The starting design was a 66-residue helical minibinder that laid its first and third helices against loops of the target, the PetE protein from Bradyrhizobium.

Target sequence: MKLSLFFLASATTLGLCCDPVSAKTVSISIMSGPFRFEPQSVDANPGDTITWTNTTNTQHTISPDQDGAFPEKDPIESKETYSITVPANVGPLPYHCNFHPMNATINVVKP

Starting design: DIEKINSEMLKELQKAAKEGGPAAIREVYRRYVRRVKNSKDFSPKEKKKAIIWFKRMMKYFLRKLQ

Here is the predicted structure of the unmutated complex.
Amino acid sequence: MKLSLFFLASATTLGLCCDPVSAKTVSISIMSGPFRFEPQSVDANPGDTITWTNTTNTQHTISPDQDGAFPEKDPIESKETYSITVPANVGPLPYHCNFHPMNATINVVKP
Amino acid sequence: DIEKINSEMLKELQKAAKEGGPAAIREVYRRYVRRVKNSKDFSPKEKKKAIIWFKRMMKYFLRKLQ
């Protein structure tokens, strides 16, 4: 009885156990020749991490087209990385650089 | 090409925003507009597109100082 209740208490934290490391990291590179986000379109689930790496020799920004859709990075320095947690709202999150003519989209999809 | 000129202008705008102010930012814009207008390397269409982009960058840095 006590052991079964202890197991049930462990099972009530089941959200932590039943979905081990379901969050993943989606990597995006900022490239030159031409300046671009690569991949330009990515699919991600709420709670995933998006990580950008600026592989270029100049600054860029990572700016959501809709203010506040996700935390802006202004600037992202040469060779710097930046990460966000994918928000809960399903749908496209288009974004751009304020310095150069480049844009991309994070497609938030349910698992 | 225009992307290279754009990147050079970015460095000058960042310096103007850090060390100068709104007037210095506007001076960078005027200088780069003049450079593109006087260039023989670009078509009229390319010049018009570049100047629109330069104005957008100037306005971005002006907003950032507010």
């Amino acid at each position: 009885m006590k052991l079964s209740l202890f197991f049930l208490a462990s099972a009530t934290t089941l959200g932590l156990c039943c979905d081990p490391v379901s969050a993943k990291t989606v990597s995006i590179s900022i490239m030159s020749g031409p300046f671009r986000f690569e991949p330009q379109s990515v699919d991600a689930n709420p709670g995933d991490t998006i990580t950008w790496t600026n592989t270029t020799n100049t600054q860029h920004t990572i700016s959501p087209d809709q203010d506040g859709a996700f935390p802006e990075k202004d600037p992202i320095e040469s060779k710097e990385t930046y990460s966000i947690t994918v928000p809960a709202n399903v749908g496209p999150l288009p974004y751009h650089c304020n310095f150069h003519p480049m844009n991309a989209t994070i497609n938030v999809v349910k698992p | 090409d225009i992307e290279k000129i754009n990147s050079e202008m970015l460095k000058e705008l960042q310096k103007a925003a850090k060390e100068g102010g709104p007037a210095a930012i506007r001076e960078v814009y005027r200088r780069y507009v003049r450079r593109v207008k006087n260039s023989k390397d670009f078509s009229p269409k390319e010049k018009k597109k570049a100047i629109i982009w330069f104005k957008r960058m100037m306005k971005y840095f002006l907003r950032k100082l507010q």

All structures and effects on binding described here were computed, so they are presumably reasonable guesses rather than measurements.

The binder's L10, W53, Y60 and F61 gathered around the target's F99. W53 also hydrogen-bonded to that residue's backbone and leaned on target H100 and P101. Binder Y60 touched target N98 and hydrogen-bonded to target D74, which formed a salt bridge with binder K64. Binder Q14 hydrogen-bonded to target Q59. This design was the current lead as the trials began.

In trial 1, introducing L10F produced a large loss in predicted binding. The leucine had rested against target F99, but with phenylalanine the binder could not be placed reliably. The rigid ring may have been too bulky for the space.

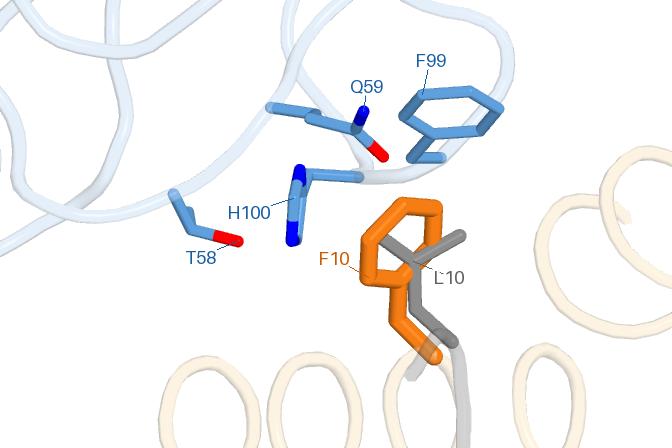
L10F near target T58, Q59, F99 and H100, with the old side chain gray, the new one orange and target residues blue. The close-ups each come from a single predicted structure, whose polar contacts are dashed; some don't hold up in repeat predictions, and the text doesn't count them.

Once E3D/W53N was introduced in trial 2, the modelled interaction strengthened greatly. E3 had only grazed target P34 and F35, whereas the shorter aspartate settled against both and hydrogen-bonded to the F35 backbone. N53 gave up tryptophan's packing against target F99 but kept the backbone hydrogen bond and the contacts with H100 and P101. Elsewhere, binder S7 gained a hydrogen bond to target H100, and binder R56 engaged target N98 and the C97 backbone. Smaller side chains may have let the helices seat better, though neither change was tested alone. This variant became the current lead.

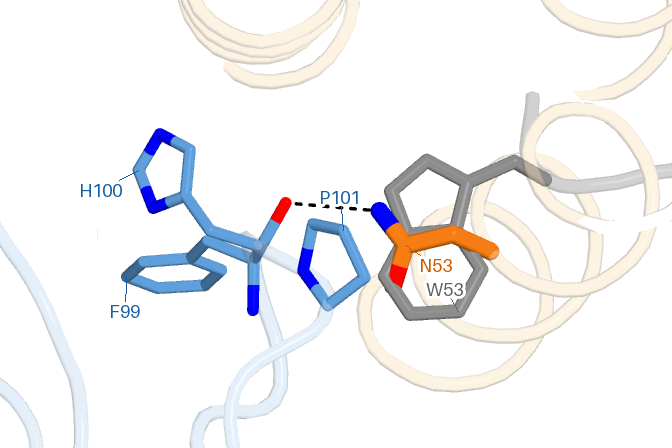
W53N beside target F99, H100 and P101.

The thing to know about L10Y, in trial 3, is that it sharply weakened the predicted interaction. Leucine's contact with target F99 gave way to an uncertain binding position. Tyrosine and phenylalanine had fared alike, suggesting that the ring mattered more than the hydroxyl.

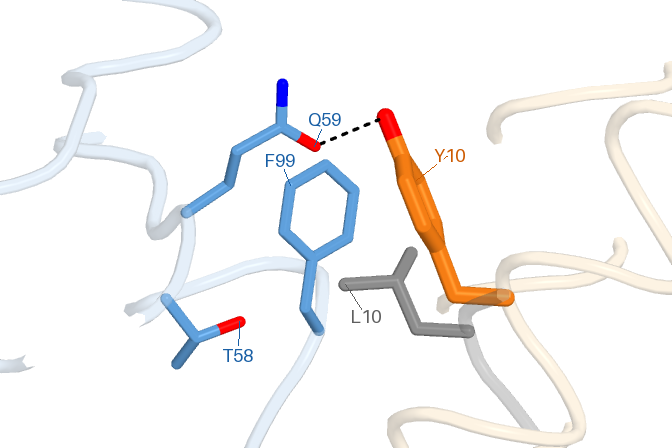
L10Y beside target T58, Q59 and F99.

Carrying K49W/Y60N in trial 4, the binder was expected to attach far less firmly. K49 had lain against target P101, while Y60 had spanned target D74, N98 and F99. No dependable arrangement emerged. Asparagine may have lacked tyrosine's reach, or tryptophan may have crowded the loop.

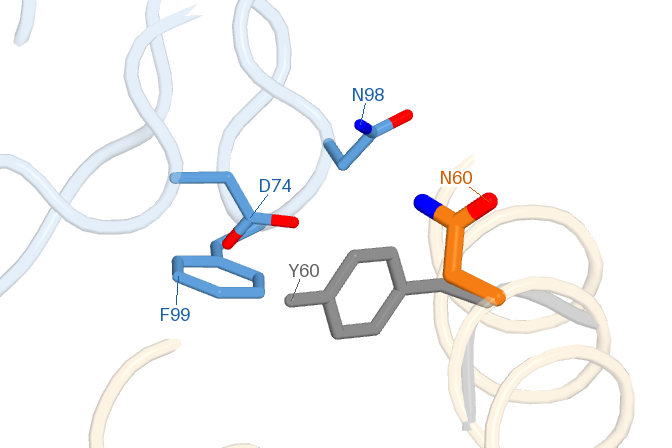
Y60N, laid onto the earlier design's pose, with target D74, N98 and F99.

Trial 5 set D3M/L10Y against the current lead, and the variant was predicted to bind much more weakly. Its placement was unresolved. Methionine's side chain could hardly replace aspartate's hydrogen bond to the target's F35 backbone, but L10Y had already been damaging alone, so the cost of D3M remained unknown.

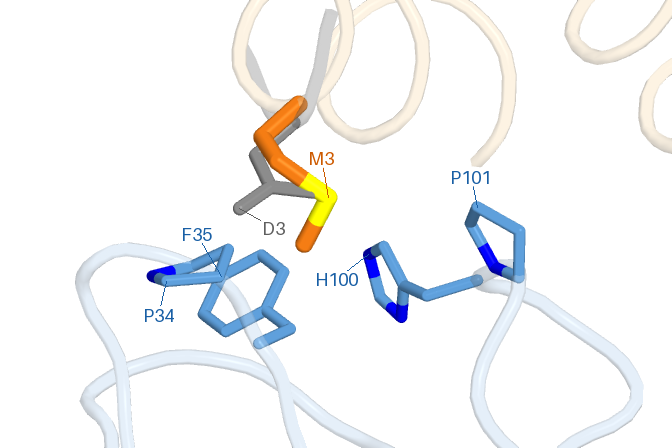
D3M with target P34, F35, H100 and P101.

With F61K in place in trial 6, the binder appeared in the prediction to fall far short of the current lead. F61 had pressed against target F99, and the variant had no trustworthy docked position. Replacing an aromatic ring with a charged chain probably disrupted the hydrophobic cluster there.

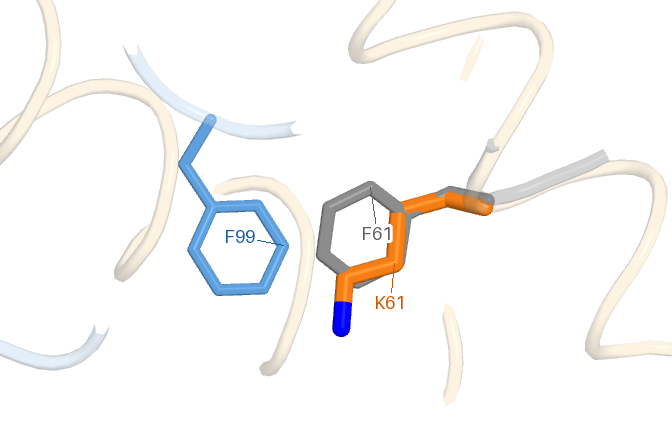
F61K beside target F99.

Introduced into the current lead in trial 7, R56S/R63L produced a large loss in computed binding. R56 had lain along target H96 and N98 and hydrogen-bonded to the C97 backbone, while R63 had only brushed target N98. Neither replacement kept a lasting contact, and binder S7 lost its bond to target H100. Serine's short reach was the likelier cause, although the changes were not separated.

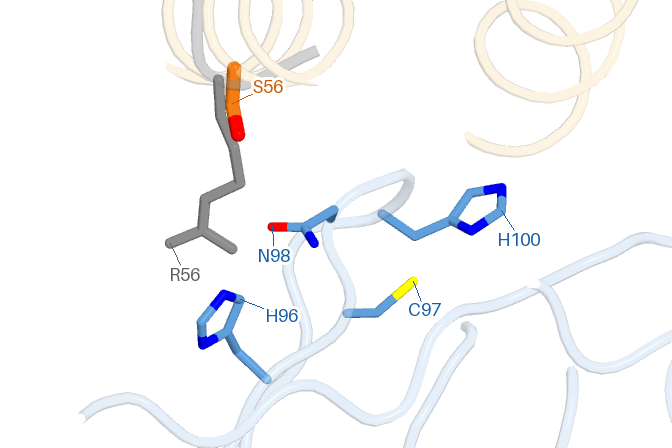
R56S with target H96, C97, N98 and H100.

Once S7I/Y60H was introduced in trial 8, the modelled interaction weakened greatly. Isoleucine traded serine's hydrogen bond to target H100 for packing against F35 and T58. H60 hydrogen-bonded to target D74 and N98 but lacked tyrosine's contact with F99. Binder D3 also lost its bond to the target's F35 backbone. A new salt bridge from binder K64 to target E72 apparently could not compensate.

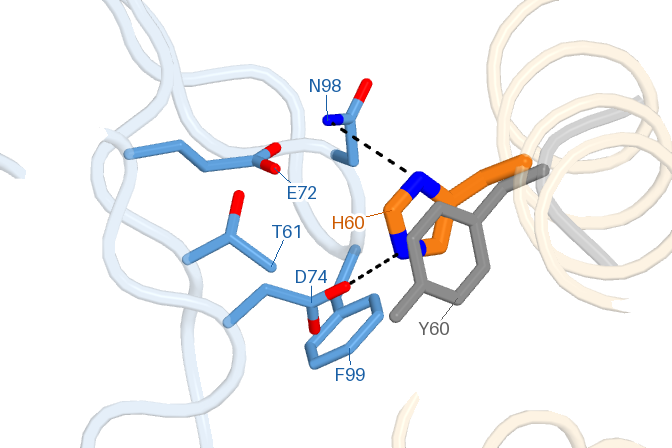
Y60H with target E72, D74, N98 and F99.

The point about N53L/M57T, in trial 9, is that it severely weakened the predicted interaction. The complex was too uncertain to read contacts from. Leucine's side chain could not make asparagine's hydrogen bond to the target's F99 backbone, and threonine offered less nonpolar surface than the methionine that had flanked that residue. Either could have mattered.

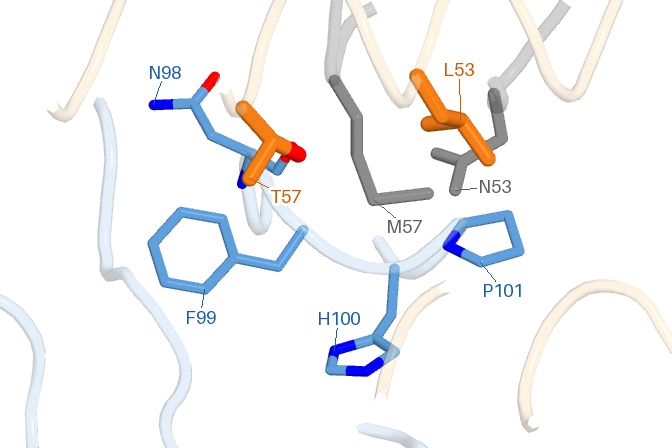
N53L/M57T with target N98, F99, H100 and P101.

Carrying D3N/F61Y in trial 10, the binder was expected to hold the target far less firmly. Both changes looked conservative, yet no reliable placement remained. One removed the charge from the residue bonded to target F35, and the other added a hydroxyl, potentially costly to bury, to the ring beside target F99.

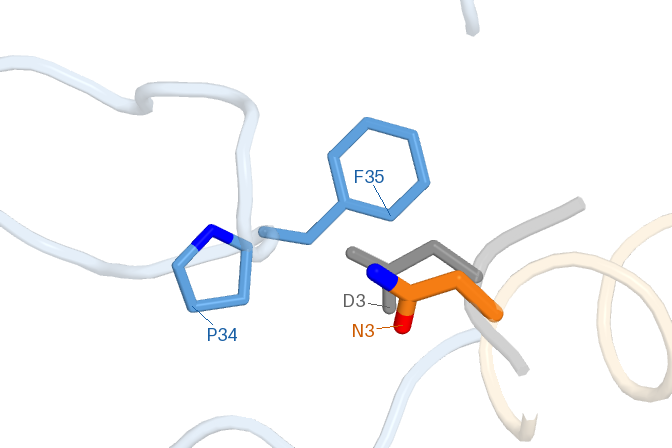
D3N beside target P34 and F35.

Trial 11 compared S7Q/K64Y with the current lead, and the variant's predicted binding was much weaker. Glutamine kept the hydrogen bond to target H100, added one to T58 and lay against F35 and T58. However, tyrosine made no lasting contact in place of lysine's salt bridge to target D74, and binder R56 lost its bond to target C97. The lost charge pair, or extra bulk at binder position 7, may have outweighed the additions.

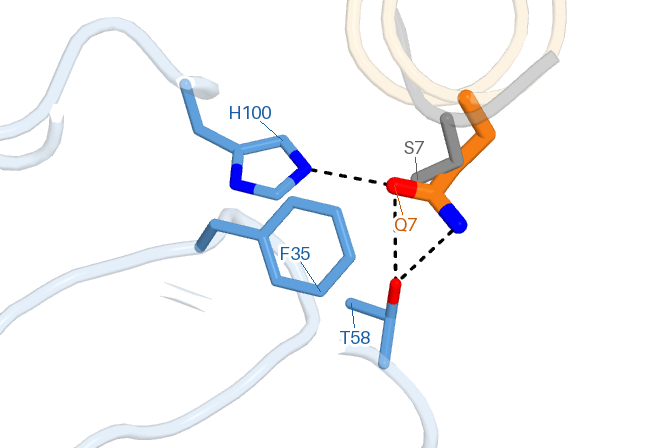
S7Q with target F35, T58 and H100.

With Y60H/K64H in place in trial 12, the binder was predicted to underperform the current lead. H60 preserved tyrosine's contacts with target D74, N98 and F99, hydrogen bond included, but H64 scarcely reached target D74. Histidine is shorter than lysine and mostly uncharged, making the missing salt bridge a plausible explanation.

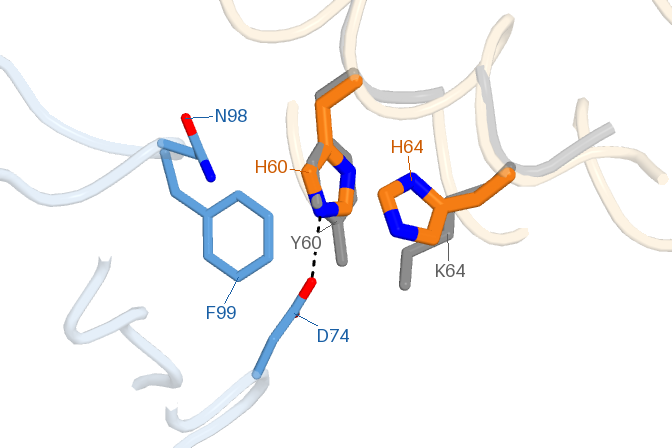
Y60H/K64H with target D74, N98 and F99.

Introduced in trial 13, N6A/K45A produced a gain in predicted binding. N6 had skimmed target F99, H100 and P101, and alanine still skimmed the first two. Binder position 45 made no consistent target contact before or after. The contacts did not explain the gain, though alanine's preference for helices may have helped. The current lead now carried both changes along with E3D/W53N.

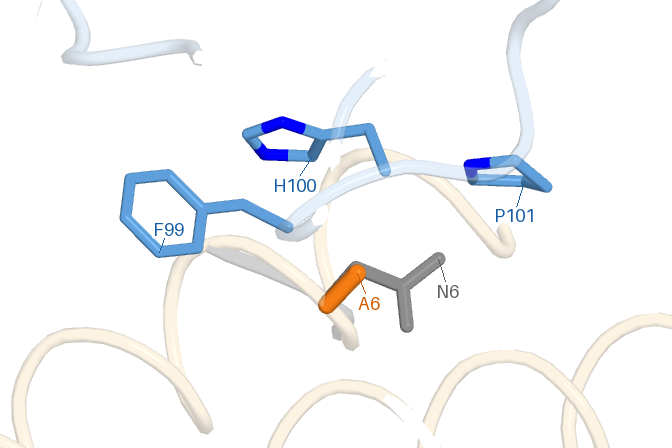
N6A near target F99, H100 and P101.

Once R56K was introduced in trial 14, the modelled interaction strengthened. Lysine gave up arginine's contact with target H96, stayed against N98, and hydrogen-bonded to the backbone of H100 as well as C97. Its compact charged tip probably fitted better between the loop's carbonyl oxygens, while retaining the reach that serine lacked. R56K joined the current lead.

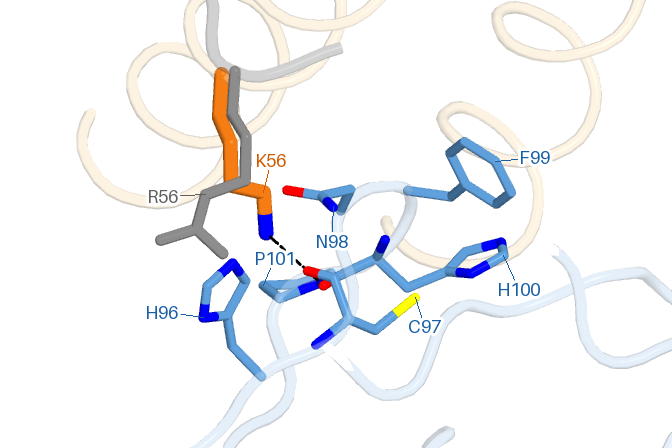
R56K beside the target loop from H96 to P101.

The thing to know about S7F, in trial 15, is that it greatly weakened the computed interaction. Phenylalanine leaned on target T58 but could not make serine's hydrogen bond to H100. Since the earlier glutamine variant kept that bond and still fared poorly, small size may have mattered here alongside polarity.

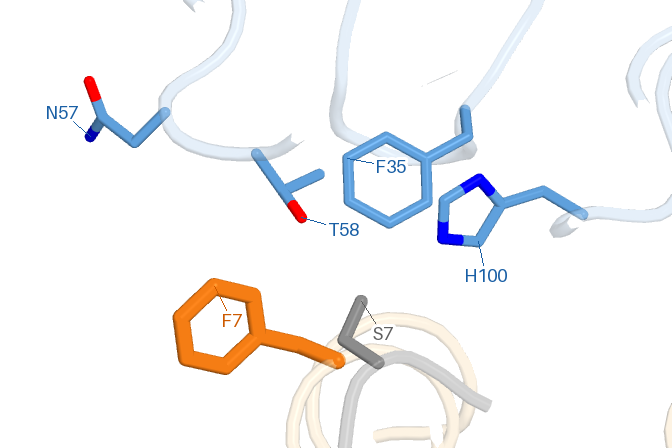
S7F with target F35, N57, T58 and H100.

Carrying D3Y/N53M in trial 16, the binder was expected to attach much less firmly. It shifted on the target: Y3 left target F35 for the stretch from N98 to P101, and M53 met target N98 without asparagine's bond to F99. Binder A6, L10 and Y60 found new packing against target F99, Q59 and P75, respectively. Meanwhile, binder S7 and K56 lost their bonds to target H100 and C97, and binder K49 left target P101. The new packing seemed a poor substitute for well-placed hydrogen bonds.

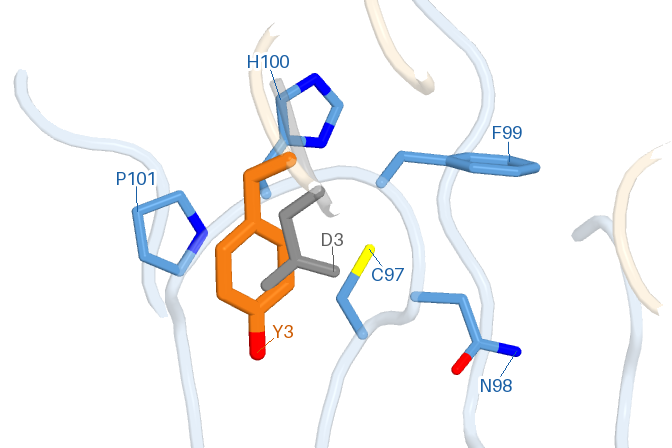
D3Y, with the old binder laid onto the new pose, beside target C97 to P101.

Trial 17 set D3Y/N53Q against the current lead, and the variant was predicted to bind far more weakly. Y3 lay against target P34, F35 and P101, and Q53 stayed beside target H100 and P101, but neither kept its predecessor's backbone hydrogen bond. Binder K49 lost contact with target P101, and binder K56 lost its bond to target H100. Glutamine's extra carbon may have misplaced its amide, although D3Y could also have accounted for the loss.

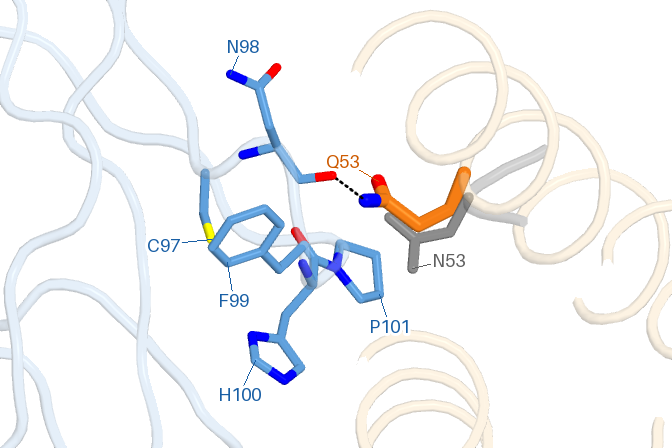
N53Q beside target C97 to P101.

The best design overall came from trial 14. It carried E3D/N6A/K45A/W53N/R56K and was predicted to bind far better than the start, with a confidently modelled interface.

Final design: DIDKIASEMLKELQKAAKEGGPAAIREVYRRYVRRVKNSKDFSPAEKKKAIINFKKMMKYFLRKLQ

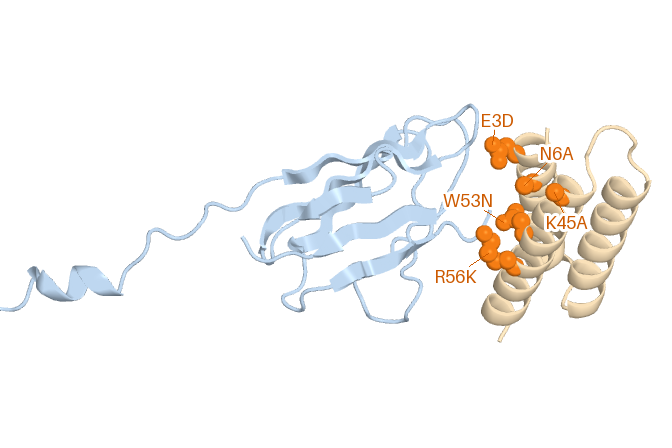
The whole final complex, with the target pale blue, the binder pale orange and side chains that differ from the start as orange spheres.

The predictions favored a binder that surrounds the target's F99 with nonpolar surface, supplied by L10, M57, F61 and the ring of Y60. Around that cluster, they favored short polar side chains: binder D3 for the target's F35 backbone, S7 for target H100 and N53 for the target's F99 backbone. Lysine suited binder position 56, reaching the backbone of target C97 and H100, and position 64, where it joined binder Y60 in holding target D74. Binder K49 against target P101 and the untested Q14 against target Q59 completed the interface. Alanines at binder positions 6 and 45 were favored as a pair.

The clearest things to avoid in the binder were aromatic rings at positions 7 and 10 and lysine at 61. Paired changes also argued, less directly, against longer side chains at 3 and 53, short ones at 56 and 60, and losing the positive charge at 64.